Minibinder design against a bacterial universal stress protein

The starting design is a 94-residue minibinder that lies edge to edge with a strand of its target, a bacterial universal stress protein. All structures and binding effects here come from computation and may be mistaken.

Target sequence: MKTAAVTHILVPVDFSTASLGALAHAEELAHRSGADLTLLYVIEPVVAPMEFNAAAIIDANQTALAENKLEALVAAEVRHGVEANTMVAEGEASATIIEVASERAVDLIVMGTHGHSGLRHLLLGSKAERVVRGATCPVMTVGPIRDRDDS

Starting binder: DVEEEEFEIILGDNRITLRLEREGDITRVYVSFYEDGEFVAQLAANFPNDPVITPGLADDDDDTFTVIFESDDYIIIFRFDEDGDIEIEIIRRR

Predicted complex (target, then binder):
């Protein structure tokens, strides 16, 4: 039986403060371990119960915009020569994160405790909880960034 | 349906909790880190069978505490000390 160090870290990003904090932690871990990062943005299609046909029109431009934002984020936040890839996917966020992690042999998922619309002061949002429960690799959830001036 | 065990370690102003959840054939482990009473981060892992848990001896001569979780798929080594330093090693078995 062979053992291997962590080589692939998945970072789901929704551009919330929590997800950006998670990226910072993942970048440091990747630097220390020699692992690669994949930044994943999941576009959730809008499905209205009463007008489910109307939601399909807006997806084409969302992918290009998301890719541009992810590449800008890599340029701004990934340092130390860490190799980072970007990925945009469509689907339900938690299920997509779990599936991508399995399909790409991800060794660790690093994500924020809450997304853009998460409830304030709750420890773990529902999407993060679903990822924790369903993932086949370890999951690190990172809390909101705090000012260090408040020792 | 869910069995839980929780242990708490206090290192100075830092608090670390270890929580095990057993649901069906899955054992889920949570290691949570708190600094000054505020949540910082949590590592969670699912084990399809109970992992072998090896608590490290506190006499590792540098006041660190080590916990090792072993399964067929991977090994997680978690170290923490009184100064708030946390080290996490994840070794994937193949």
């Amino acid at each position: 039986m062979k053992t291997a160090a962590v080589t692939h870290i998945l970072v789901p990003v929704d551009f919330s403060t929590a997800s950006l904090g998670a990226l910072a932690h993942a970048e440091e871990l990747a630097h220390r371990s020699g692992a690669d990062l994949t930044l994943l943005y999941v576009i959730e299609p809008v499905v209205a119960p009463m007008e489910f046909n109307a939601a399909a029109i807006i997806d084409a431009n969302q992918t290009a915009l998301a890719e541009n934002k992810l590449e800008a984020l890599v340029a701004a936040e990934v340092r130390h020569g860490v190799e980072a890839n970007t990925m945009v996917a469509e689907g339900e966020a938690s299920a997509t994160i779990i599936e991508v992690a399995s399909e790409r042999a991800v060794d660790l998922i690093v994500m924020g405790t809450h997304g853009h619309s998460g409830l304030r002061h709750l420890l773990l949002g529902s999407k993060a909880e679903r990822v924790v429960r369903g993932a086949t690799c370890p999951v690190m959830t990172v809390g909101p960034i705090r000012d260090r001036d408040d020792s | 349906d869910v069995e839980e065990e929780e242990f708490e370690i206090i290192l100075g102003d830092n608090r670390i909790t270890l929580r095990l959840e057993r649901e069906g054939d899955i054992t889920r482990v949570y290691v949570s880190f708190y600094e000054d009473g505020e949540f910082v981060a949590q590592l969670a892992a699912n084990f399809p069978n109970d992992p072998v848990i090896t608590p490290g001896l506190a006499d590792d001569d540098d006041d660190t505490f080590t916990v090792i979780f072993e399964s067929d798929d991977y090994i997680i080594i978690f170290r923490f000390d009184e100064d708030g330093d946390i080290e996490i090693e994840i070794i994937r078995r193949r």

Binder strand 4 forms backbone hydrogen bonds through V40, Q42 and A44 to target G143, T141 and V139. On one side, binder Y30 and A44 cover target V132, and binder E23 pairs with target R133. On the other, binder I88 and I90 in strand 8 meet a hydrophobic patch of target V6, L108, P138 and M140. Each mutant is compared with the parent sequence, meaning the best design up to that point. Substitutions always refer to the binder.

1. Y34V, L43R and Y74H, in strands 3, 4 and 7, are predicted to impair binding severely. The mutant has no reliable placement on the target. In the parent, L43 rests on target M140 and Y74 on target P138, while Y34 makes no lasting contact. A charge against that hydrophobic patch is a plausible cause, though the substitutions are not tested separately.

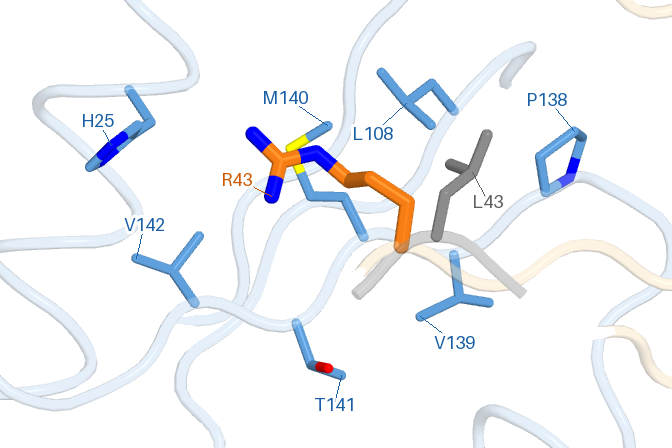
L43R overlaid on the parent's pose near target L108, P138 and M140, with the old side chain gray, the new one orange and target residues blue. These views use one predicted model apiece and draw its polar contacts as dashes; some don't hold up in repeat predictions, and the text doesn't count them.

2. With Y30L, F39T and I90V, in strands 3, 4 and 8, the modelled interaction gets weaker. L30 loses target V132. T39 touches target L122 in place of the T113, L123 and G143 that the phenyl ring covered, and V90 trades target L108 for D107. All three side chains shrink, which probably leaves hydrophobic surface less well covered.

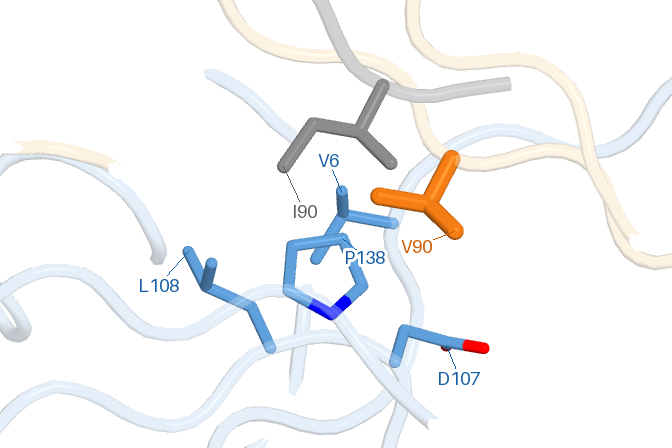
I90V beside target V6, D107, L108 and P138.

3. Y34W in strand 3, with E38I and Q42L in strand 4, leaves predicted binding about the same. W34 stays off the target, and I38 lies against target R146 without the former salt bridge. L42 keeps the hydrogen bond to target T141, which runs between backbones and needs no particular side chain.

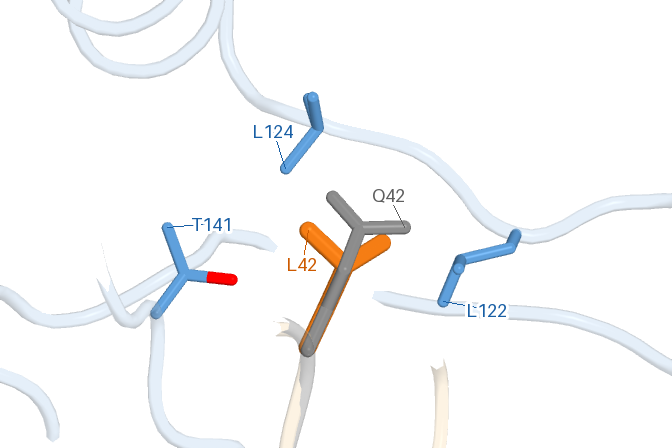
Q42L with target L122, L124 and T141.

4. R28K in strand 3, with A45I and N46L in strand 4, has a strongly negative predicted effect. K28 keeps a positive charge near target R133 but no longer rests against it, while I45 still meets target P138. Leucine cannot make the hydrogen bonds from N46 to the backbone of target V132 and A135, and their loss may account for much of the decline.

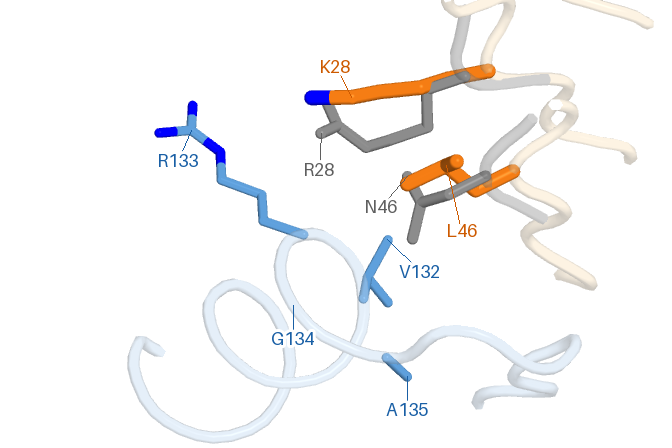
N46L and R28K next to target V132, R133, G134 and A135.

5. The modelled interaction weakens with A44G in strand 4, R92L in strand 8 and R94Y in the tail. G44 keeps its backbone bond but has no methyl group for target V132, and glycine tends to loosen strands. L92 loses the salt bridge to target D107 and the hydrogen bond to target V106. Y94 leans on target K2 and A4 instead of bonding to the K2 backbone.

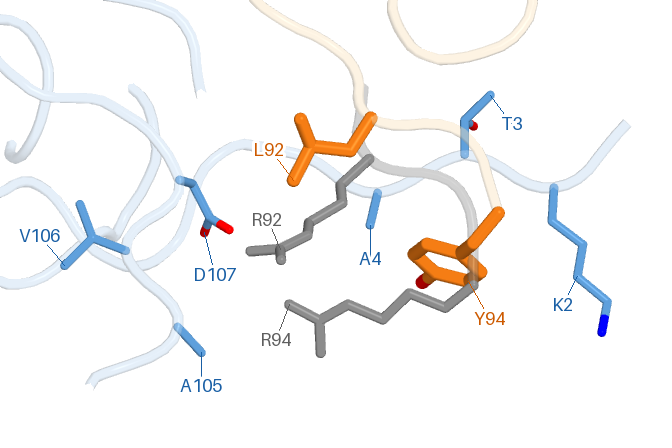
R92L and R94Y with target K2, A4, V106 and D107.

6. L43V, E70D and Y74R, in strands 4, 6 and 7, are predicted to improve binding, and this mutant becomes the parent sequence. V43 retains target M140, and its branched side chain suits a strand. R74 exchanges contact with target P138 for a hydrogen bond to the target T136 backbone; position 70 stays off the interface. Binder D85 gains a salt bridge to target R32, although binder I76, I90 and R92 lose contacts. No single substitution can be credited.

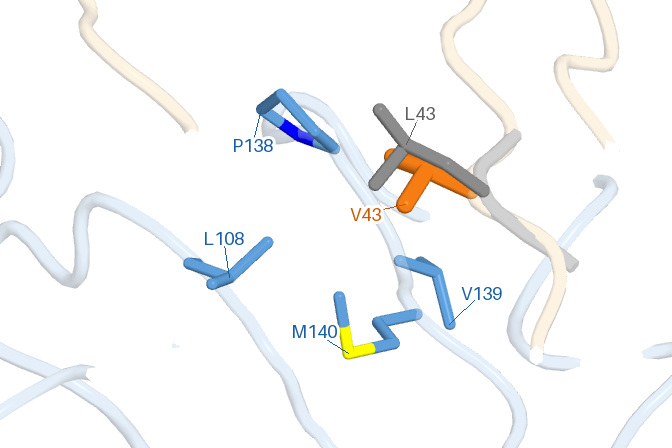
L43V facing target L108, P138, V139 and M140.

7. For E38D and N46V in strand 4, with I76V in strand 7, the predicted effect is negative. D38 gains a salt bridge to target R146, and V76 loses a marginal contact with target P138. V46, like leucine before it, cannot bond to the backbone of target V132 and A135. New polar contacts around target R133 apparently do not compensate.

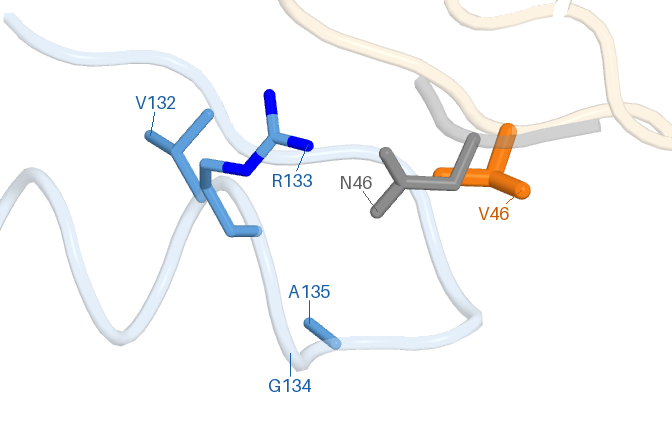
N46V beside target V132, R133, G134 and A135.

8. The modelled interaction gets stronger with A45H, F65L and I86V, in strands 4, 6 and 8, and all three are carried forward. H45 reaches target C137 as well as P138, so the ring may usefully cover more of that loop. Position 65 is off the interface, and V86 only grazes target L29 and M140. Binder E35 also gains a salt bridge to target R146.

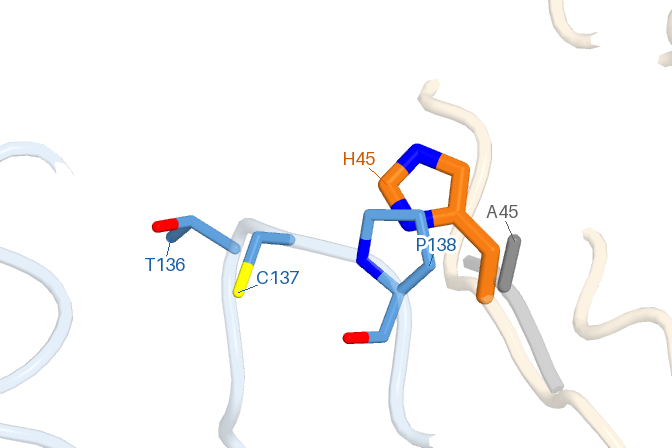
A45H against target T136, C137 and P138.

9. F39H, V40W and V43W, all in strand 4, are predicted to impair binding. The more polar H39 loses the contacts with target V142 and G143. W40 keeps its backbone bond and adds target H25 and I145, but W43 moves from target M140 to P138, perhaps because it is too bulky. The salt bridge from binder E35 also disappears.

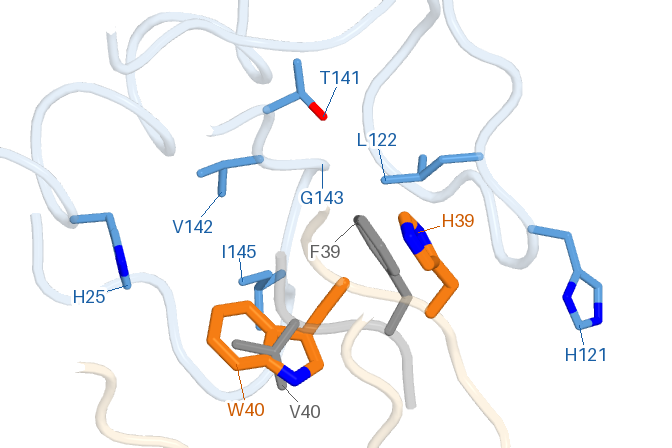
F39H and V40W among target H25, V142, G143 and I145.

10. A44V in strand 4, with D85S and E89Q in strand 8, makes little predicted difference. V44 keeps both the contact with target V132 and the backbone bond to target V139, and Q89 remains peripheral. S85 gives up the salt bridge to target R32, suggesting that this pair is dispensable.

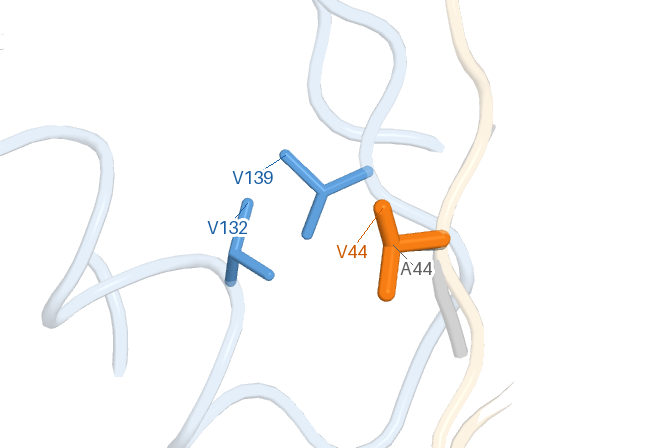
A44V with target V132 and V139.

11. Predicted binding also holds level with A44M in strand 4 and D85N and E87D in strand 8. M44 extends over target L124, V132, V139 and T141, while binder R28 and Y30 lose their packing contacts, possibly offsetting the gain. N85 hydrogen-bonds to target R32, and D87 takes over the salt bridge.

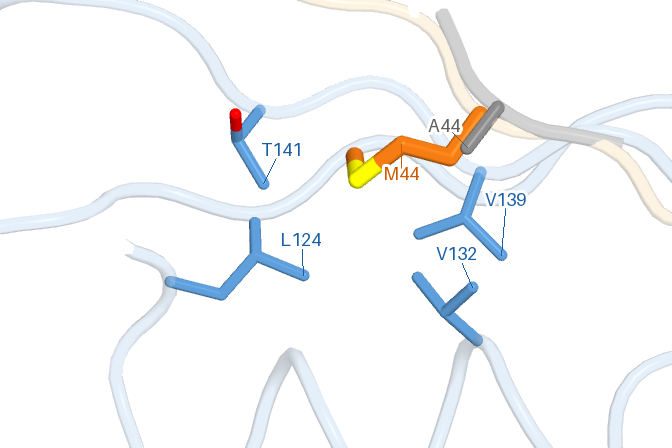
A44M among target L124, V132, V139 and T141.

12. F39Y in strand 4, with E89D and R92I in strand 8, weakens the modelled interaction. Y39 hydrogen-bonds to target T141 and keeps target G143 but leaves V142. D89 and I92 lose faint contacts with the target's N-terminal stretch and D107, respectively. The hydroxyl may shift the ring unfavorably, but the contacts do not settle the cause.

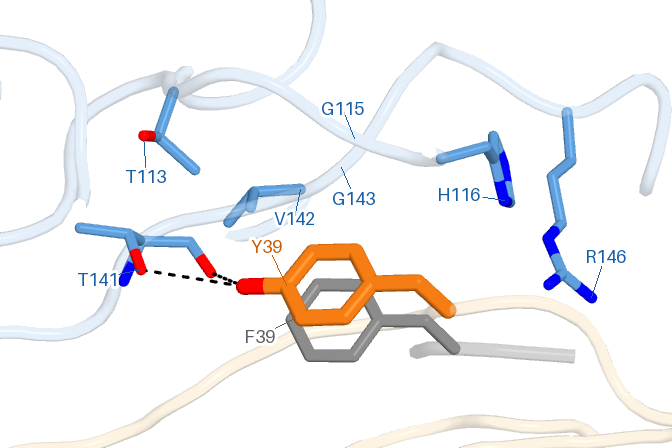
F39Y near target T141, V142 and G143.

13. The predicted effect of D13R in a loop, F78V in strand 7 and E89D in strand 8 is positive, making this the new parent sequence. Positions 13 and 78 do not contact the target, and D89 only brushes target A5. Elsewhere, binder F39 regains target T113 and L123, and binder I76 regains target P138, while a few other contacts lapse. Any benefit seems indirect.

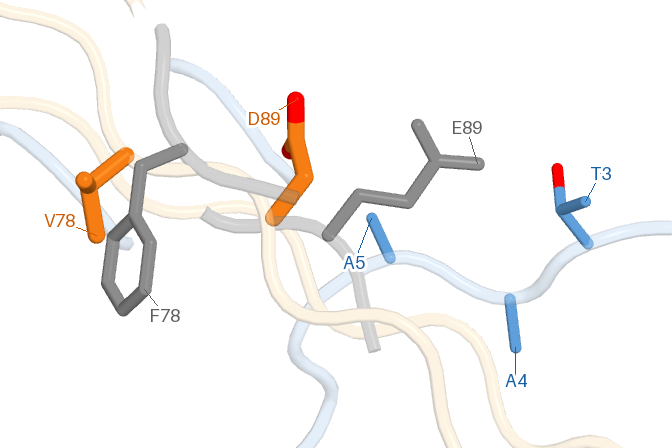
E89D and F78V, with target T3, A4 and A5.

14. With D59P in a loop and E87A and I90V in strand 8, the modelled interaction is essentially unchanged. Position 59 is away from the target. A87 loses the salt bridge to target R32, and V90 keeps target V6 but not P138. Both losses appear tolerable here.

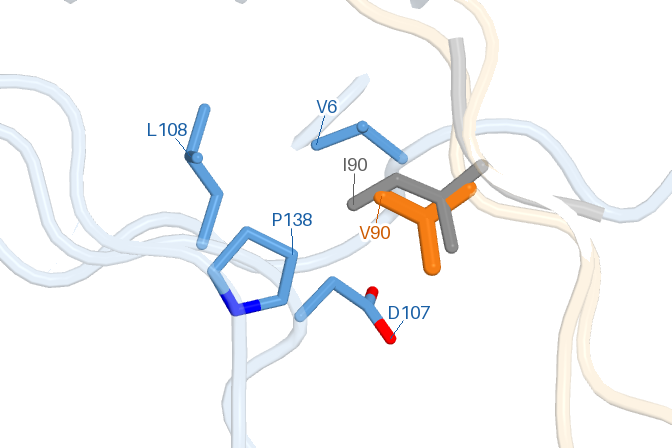
I90V with target V6, L108 and P138.

15. E35H in strand 3, with I88A and I90V in strand 8, is predicted to impair binding. H35 loses the salt bridge to target R146, and A88 hardly reaches target L108 and M140, which isoleucine covered. V90 touches target V6 and P138. Since the previous mutant tolerates I90V, the other two substitutions are the likelier causes.

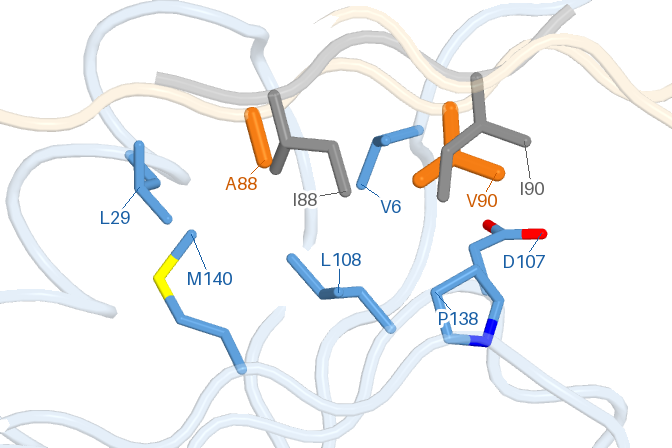
I90V and I88A over target V6, L108, P138 and M140.

16. The modelled interaction gets much weaker with Y30K in strand 3 and F39I and A44G in strand 4. K30 forms a salt bridge to target E129, but neither it nor G44 covers target V132. I39 loses target T113, L123 and G143, and binder E23 loses target R133. A new charge pair seems a poor replacement for this much hydrophobic contact.

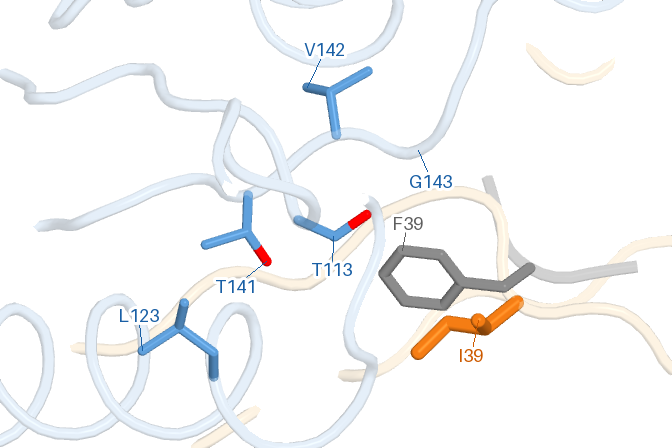
F39I near target T113, L123 and G143.

17. Q42R in strand 4, with D59E and R93K in loop regions, has a neutral predicted effect. R42 preserves the backbone bond to target T141, as leucine did. Positions 59 and 93 make no lasting target contact before or after.

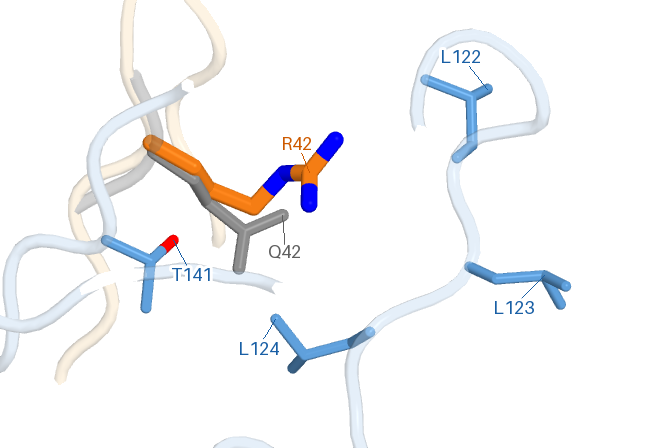
Q42R with target L122, L123, L124 and T141.

18. R28P in strand 3, I88E in strand 8 and R93M in the tail are predicted to impair binding greatly. The binder adopts a different pose, in which none of the three contacts the target. Proline removes the contact with target R133 and may disrupt its strand, while glutamate is ill suited to the nonpolar target L108 and M140.

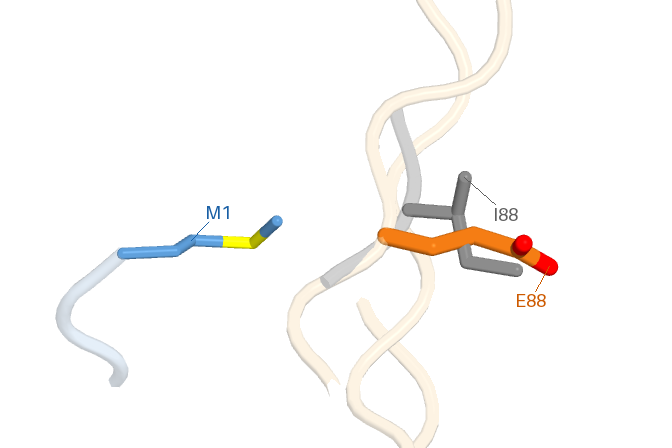
I88E and target M1, with the parent binder overlaid on the mutant's pose.

The best design is mutant 13, which carries D13R, L43V, A45H, F65L, E70D, Y74R, F78V, I86V and E89D. Its interface is modelled with confidence, and its predicted binding is far better than that of the start.

Final binder: DVEEEEFEIILGRNRITLRLEREGDITRVYVSFYEDGEFVAQVAHNFPNDPVITPGLADDDDDTLTVIFDSDDRIIIVRFDEDGDVEIDIIRRR

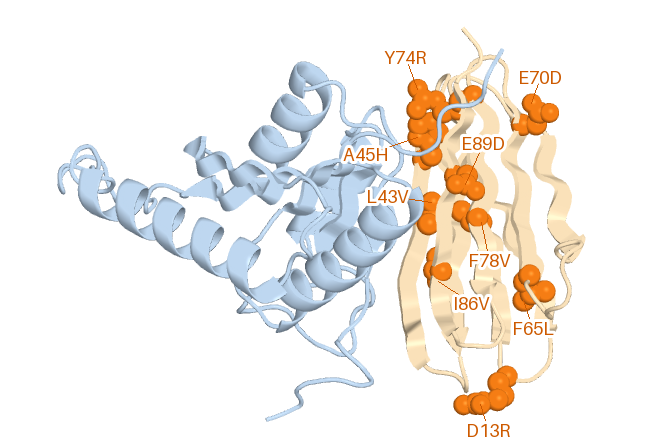
The final complex, with the target pale blue, the binder pale orange and side chains that differ from the start as orange spheres.

The predictions favor a binder that pairs its strand with target V139 to G143 and covers the hydrophobic surface on both sides. Because substitutions come in groups, the preferences at each position are inferences. They point to phenylalanine at binder position 39, a modest aliphatic residue such as valine at 43, and isoleucine at 88 over target L108 and M140, with isoleucine or possibly valine at 90. Asparagine at 46 supplies hydrogen bonds to the target backbone, and histidine fits at 45. Position 44 accepts alanine, valine or methionine against target V132, with Y30 and R28 best kept nearby. Position 42 is permissive, and the individual salt bridges to target R32 appear optional.

The predictions disfavor charge at binder positions 43 and 88, tryptophan at 43, alanine at 88, glycine at 44, proline at 28 and hydrophobic residues at 46 or 92. Every mutant that replaces F39 is also predicted to bind more weakly.